The target is the Holliday junction resolvase from Fervidicola ferrireducens: MEYHFVIPGRPVPAPRMTNKSKFVRPEALRYLEYKEKIGWFAQKSGVTKIDTDIEVECRFFINGGREPDIDKLVKAILDGLNGIAWSDDSKVRRIIAEKLGSKTEYAEVMIREYQLQNR

The starting design is a 77-residue minibinder: QNLGKPRMSLYAIPMPTDDPNIVEFNLSLRVEVLGKEKTFPATVIVPDDFKKGVKKTRAAVEKLKKEGEAWAKKVLQ

Structure prediction before any mutation:
């Protein structure tokens, strides 16, 4: 089974976390909420665990402003889908990611079995 | 090696409704086997209750999978 689904709203990056913070910062709270949203939309979209090696494709549609770093956006997707679309992040063998300009903000996610290529 | 094995792709597009707490999901299961393909549509109105929403979507997906498998078996005959 291959999945293609959407997470509405402006994509939120994984924050730079340090062990020195004793209080939850507003950016960390927004990230935790977005991570839960990713998992909720995946499950409501019919996503179930794939138990093979995985390829993930992400497209992030952003309407200007200070654009988050793409690696932090990918981290948010992996964190949000861990334990939902796969048992562990080590199952992910390939990631394809894009940031795109758009008036409507959302993330588009595709999840498929990773197929070994002949050489 | 992929001859005779159906490939299935599930597409889920959320659409807003007049109620901001209710989302309409347009589901499409694309099934491909022996170079032939067919798409099986469904629409699911997902309630605000998370557990009910997940259960309702999963039931719709299982129905689509059964339709797709039956079609694929006919193609393989």

The site is a target strand and the helix beside it. The binder's first strand pairs with target E2 and H4 through backbone hydrogen bonds, while other binder side chains cover the target helix around W40, F41, K44 and S45.

All structures and binding outcomes here are computational estimates, not measurements. Each mutant carries replacements in the binder and is compared with the baseline, the best design so far.

What does R7->Q/A12->P do? Binder R7 has no steady contact, while A12 pairs with the backbone of target H4 and rests against target S45.

Result: The mutant is predicted to bind much worse, with no reliable placement on the target. Proline lacks a backbone NH, so it probably disrupts strand pairing, though its effect is not isolated.

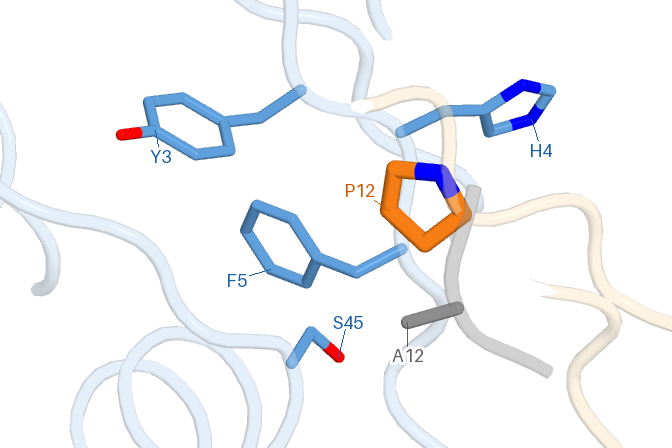
A12->P near target Y3, H4, F5 and S45, with the old side chain gray, the new one orange and target residues blue. These views use one predicted model apiece and draw its polar contacts as dashes; the description keeps to bonds found in a majority of the models.

What about F25->Q, replacing a ring that lies against target F41, K44 and S45?

Result: Predicted binding is about the same, and the baseline stays. Q25 hydrogen-bonds to the backbone of target K44, and binder P47 gains a backbone hydrogen bond to that residue too. These bonds may offset the lost ring packing.

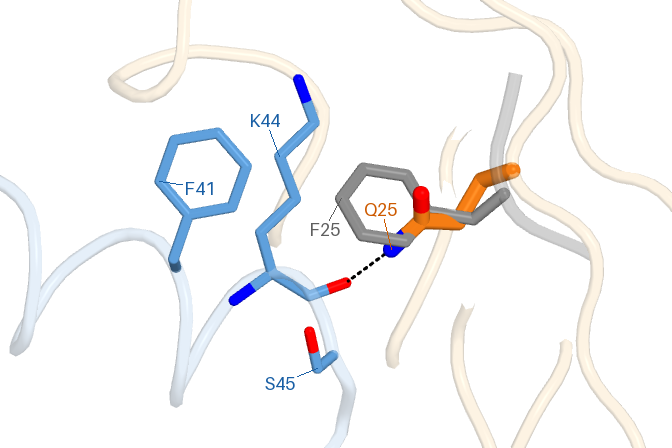
F25->Q beside target F41, K44 and S45.

How does L10->F/A12->E fare? Both old residues pair with the target strand, with L10 also touching target Y3 and G46, and A12 touching target S45.

Result: The modelled interaction gets much weaker, and no convincing complex forms. Either larger side chain could crowd the paired strands.

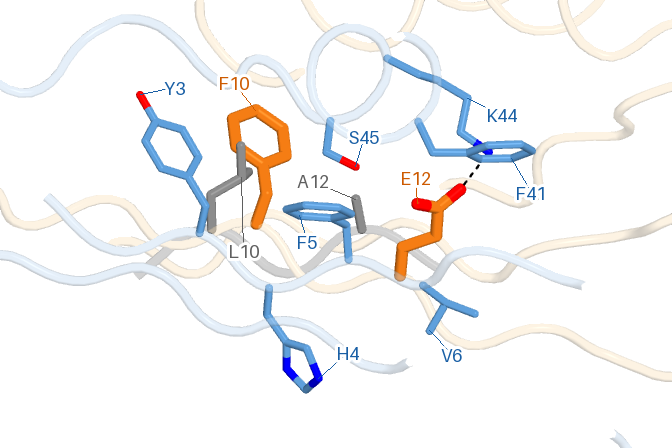
L10->F/A12->E among target Y3, H4, F5, F41 and S45.

What happens with A12->Q alone, changing the methyl group that meets target S45?

Result: This mutant is expected to be a much weaker binder and cannot be placed reliably. Changing position 12 is enough, which suggests there is little room around the alanine.

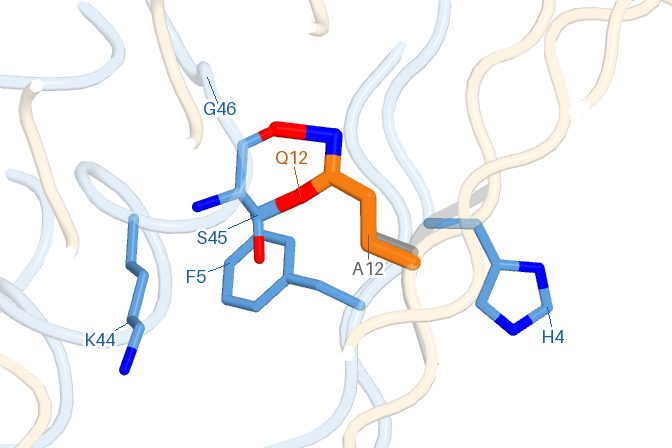
A12->Q near target H4, F5, K44 and S45.

What if F25->S puts serine in place of the ring covering target F41, K44 and S45?

Result: It is predicted to bind worse, with an uncertain position on the target. Serine may be too short to supply either phenylalanine's packing or glutamine's hydrogen bond.

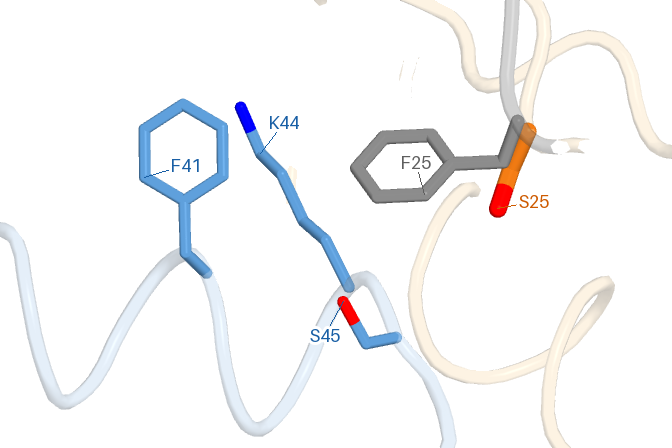
F25->S beside target F41, K44 and S45.

How does M8->L compare? Binder M8 lies against target M1 and pairs with the backbone of target E2.

Result: The modelled interaction is essentially unchanged, so the baseline keeps methionine. Leucine makes the same contacts, as seems reasonable for a similarly sized hydrophobic residue.

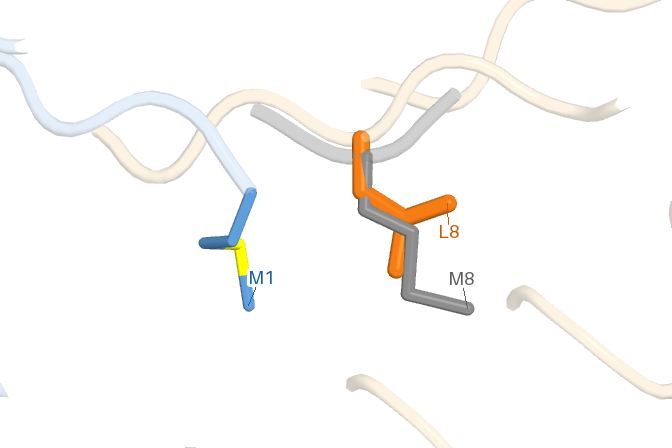
M8->L next to target M1.

What comes of S9->N, where the serine hydrogen-bonds to target E2?

Result: A weaker binder is expected, with no dependable bound arrangement. Asparagine can also hydrogen-bond, but its longer reach may suit this spot less well.

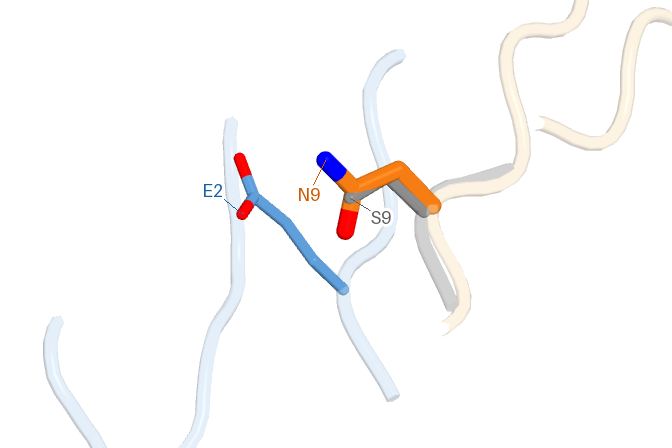
S9->N next to target E2.

What does G4->N/F50->M do to the binder's loops? G4 has no steady contact, and F50 leans on target W40 and Q43.

Result: The mutant is predicted to bind better and becomes the baseline. N4 has no steady partner either, while M50 lies against target W40 and K44. Binder V23 and F25 now reach target W40, and binder P47 gains a backbone hydrogen bond to target K44. Flexible methionine may let the binder settle against the helix, though N4 could also contribute.

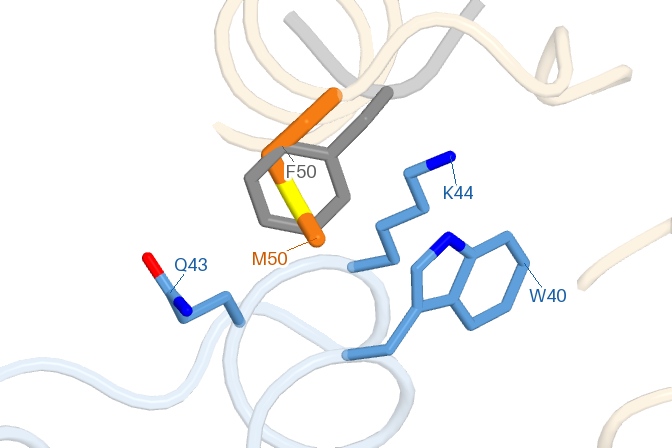
F50->M with target W40, Q43 and K44.

How about Y11->R/A12->N? Binder Y11 rests on target H4, while A12 bonds to that histidine's backbone and touches target S45.

Result: Predicted binding is much worse, and no clear complex emerges. Crowding at position 12 is a likely cause, and losing the tyrosine may add to it.

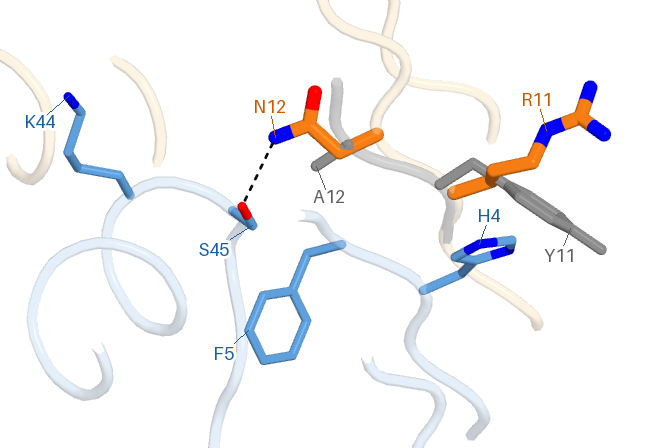
Y11->R/A12->N near target H4, F5, K44 and S45.

What follows from A12->I/T57->V? Both old residues touch target S45, and T57 also lies against target K44 and hydrogen-bonds to its backbone.

Result: The modelled interaction gets much weaker, leaving no trustworthy placement. Isoleucine adds branched bulk and valine removes a bonding hydroxyl, so either could be responsible.

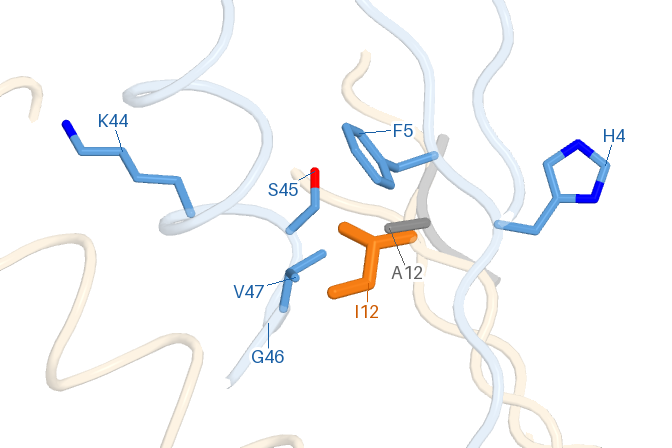
A12->I laid onto the earlier design's pose, near target H4, F5, K44 and S45.

What is the effect of L10->N/P47->N? Besides pairing with the target strand, L10 sits against target Y3 and G46, while P47 makes a backbone hydrogen bond to target K44.

Result: This is expected to be a much weaker binder, with no well-defined complex. A polar amide probably suits leucine's sheltered spot poorly, and losing proline may loosen the binder's backbone.

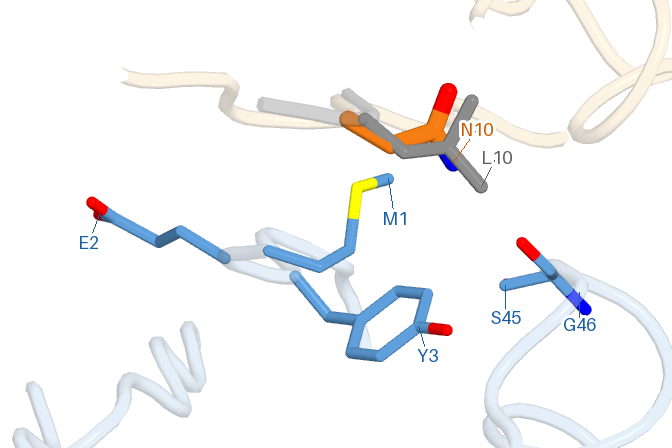
L10->N among target M1, E2, Y3, S45 and G46.

What happens when M8->A/K65->E changes two side chains that lie against target M1?

Result: The mutant is predicted to bind much worse and finds no reliable position. Both replacements shorten the hydrocarbon available to cover the target's methionine, which may explain the loss, as may the reversed charge.

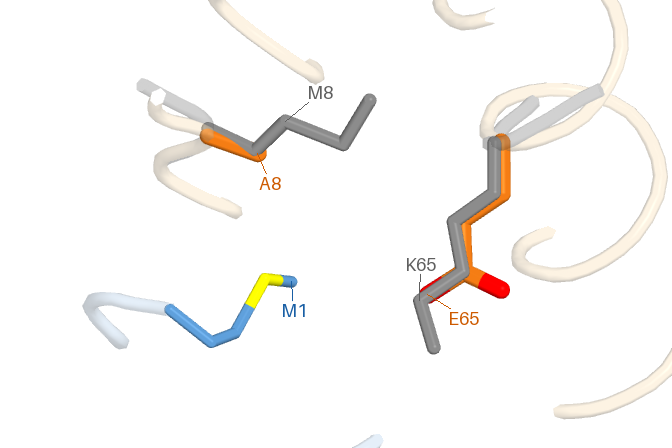
M8->A/K65->E around target M1.

And M8->I, at the position that touches target M1 and pairs with target E2?

Result: The modelled interaction gets weaker. I8 keeps both contacts, but amid other shifts, binder V23 and F25 leave target W40, and F25 also leaves target S45. Since leucine is tolerated, isoleucine's branching next to the backbone may be the difficulty.

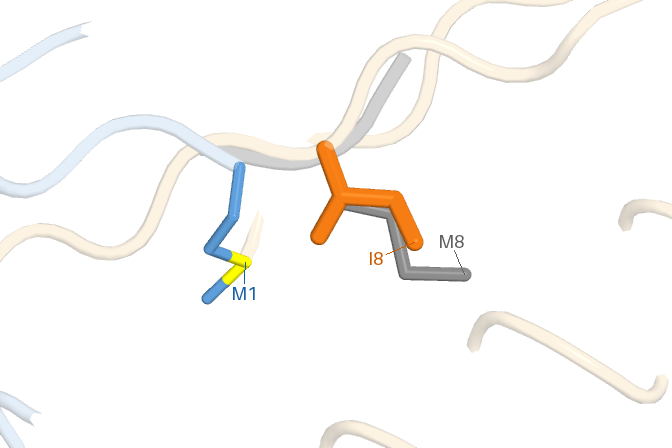
M8->I next to target M1.

How does L10->N/A12->Y turn out? These strand-pairing positions present leucine to target Y3 and G46, and alanine to target S45.

Result: A much weaker binder is expected, and its placement is unresolved. The likely problems are lost hydrophobic packing at position 10 and too much bulk at position 12.

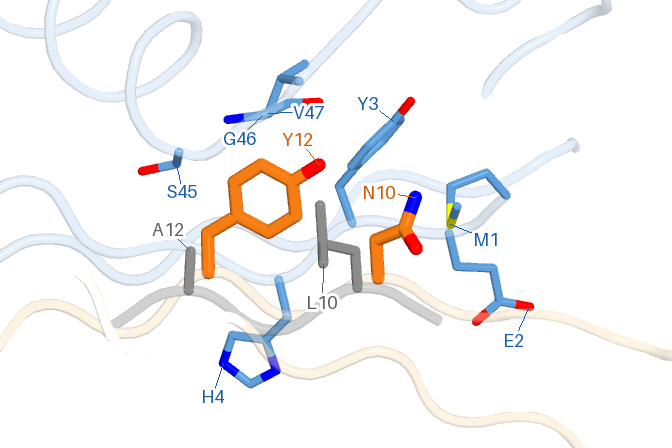
L10->N/A12->Y laid onto the earlier design's pose, near target Y3, H4, S45 and G46.

What about M8->F/T57->S? Binder M8 meets target M1 and E2, while T57 touches target K44 and S45 and hydrogen-bonds to the lysine's backbone.

Result: The modelled interaction gets stronger, and both replacements join the baseline. F8 keeps methionine's contacts, and S57 keeps those with target K44 but not S45. Binder V54 takes over from V23 and F25 on target W40, and binder R7 loses a salt bridge to target E2. The ring may cover target M1 better, or serine may fit more easily, but their effects are not separated.

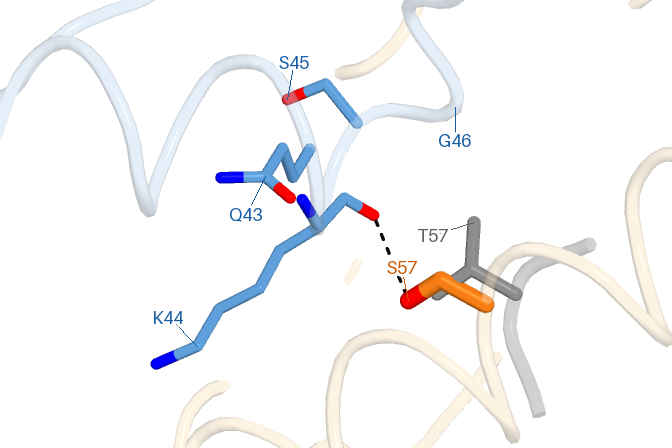
T57->S beside target Q43, K44, S45 and G46.

What does K66->A do, at a binder helix position with no steady target contact?

Result: The mutant is expected to be a stronger binder and becomes the baseline. A66 has no steady contact either. Binder D49 and M50 gain backbone hydrogen bonds to target K44, and M50 reaches target K37, while binder F25 and V46 lose packing on target S45 and K44, respectively. The effect is presumably indirect, and the contacts do not show how it arises.

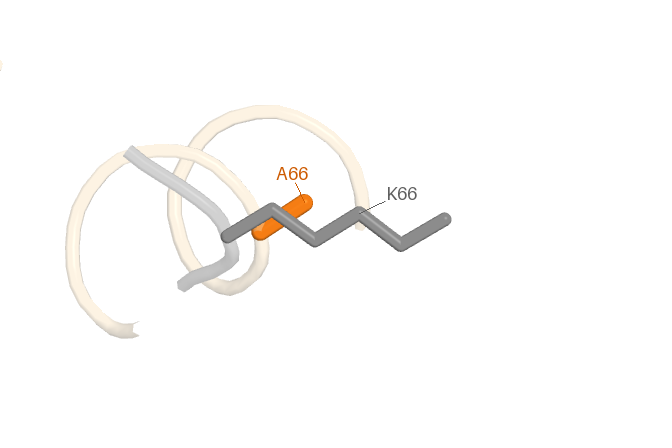
K66->A, with no target residue close enough to draw.

How does K5->R/A12->S fare? Binder K5 has no steady partner, and A12 still meets target H4 and S45.

Result: It is predicted to bind worse. R5 forms a salt bridge with target E113, and S12 keeps alanine's contacts while adding a hydrogen bond to target S45. Binder M50 loses its backbone bond to target K44 as binder P47 gains one. Even a hydroxyl may be costly to bury at position 12, but the contacts leave the cause open.

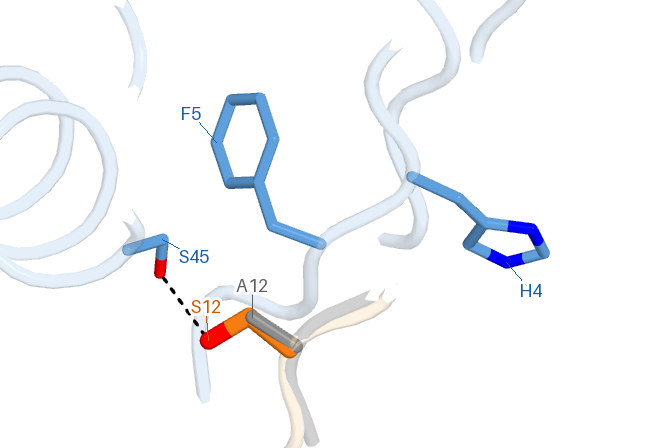
A12->S near target H4, F5 and S45.

What if F8->M/S57->T restores the starting residues, where F8 meets target M1 and E2 and S57 bonds to target K44?

Result: The modelled interaction gets weaker, although both positions keep their partners. This supports the F8 and S57 pair with A66 present, perhaps through a finer difference in fit.

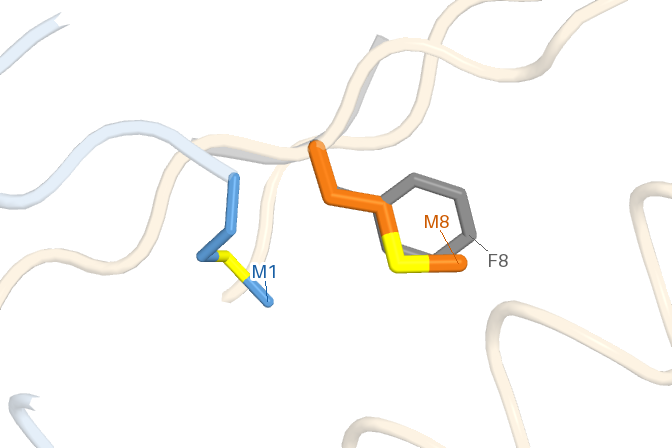
F8->M next to target M1.

What comes of S9->G/L10->N? Binder S9 now only grazes target M1 and E2, while L10 pairs with the target strand and sits against target Y3 and G46.

Result: Predicted binding is much worse, with no credible bound arrangement. Glycine may destabilize the binder's strand, and asparagine probably forfeits leucine's packing.

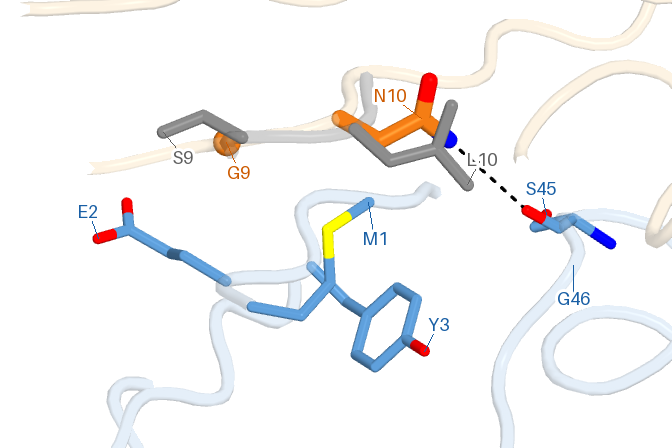
S9->G/L10->N among target M1, E2, Y3, S45 and G46.

The best design carries G4->N/M8->F/F50->M/T57->S/K66->A and is predicted to bind much better than the start: QNLNKPRFSLYAIPMPTDDPNIVEFNLSLRVEVLGKEKTFPATVIVPDDMKKGVKKSRAAVEKLKAEGEAWAKKVLQ

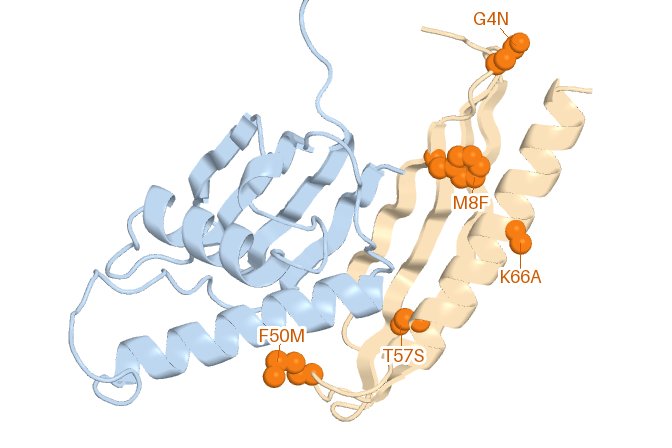
The final complex, with the target pale blue, the binder pale orange and side chains that differ from the start as orange spheres.

The predictions favor a binder strand paired with target E2 and H4, carrying leucine at position 10 against target Y3 and G46 and alanine at position 12 against target S45. Every mutant that enlarges A12 is predicted to bind worse. The same holds for phenylalanine or asparagine at 10, though these appear only alongside other replacements.

Binder position 8 favors a sizeable hydrophobic side chain that covers target M1 together with binder L29 and K65. Phenylalanine does best there when paired with S57, which hydrogen-bonds to the backbone of target K44. Along the target helix, binder position 25 seems to need the reach of phenylalanine or glutamine, and binder M50, introduced with N4, lies against target E36, K37 and W40. Away from the interface, alanine is favored over lysine at binder position 66.

In the binder, the predictions argue against bulk or proline at 12, asparagine at 9 or 10, isoleucine at 8, serine at 25, and alanine at 8 combined with glutamate at 65.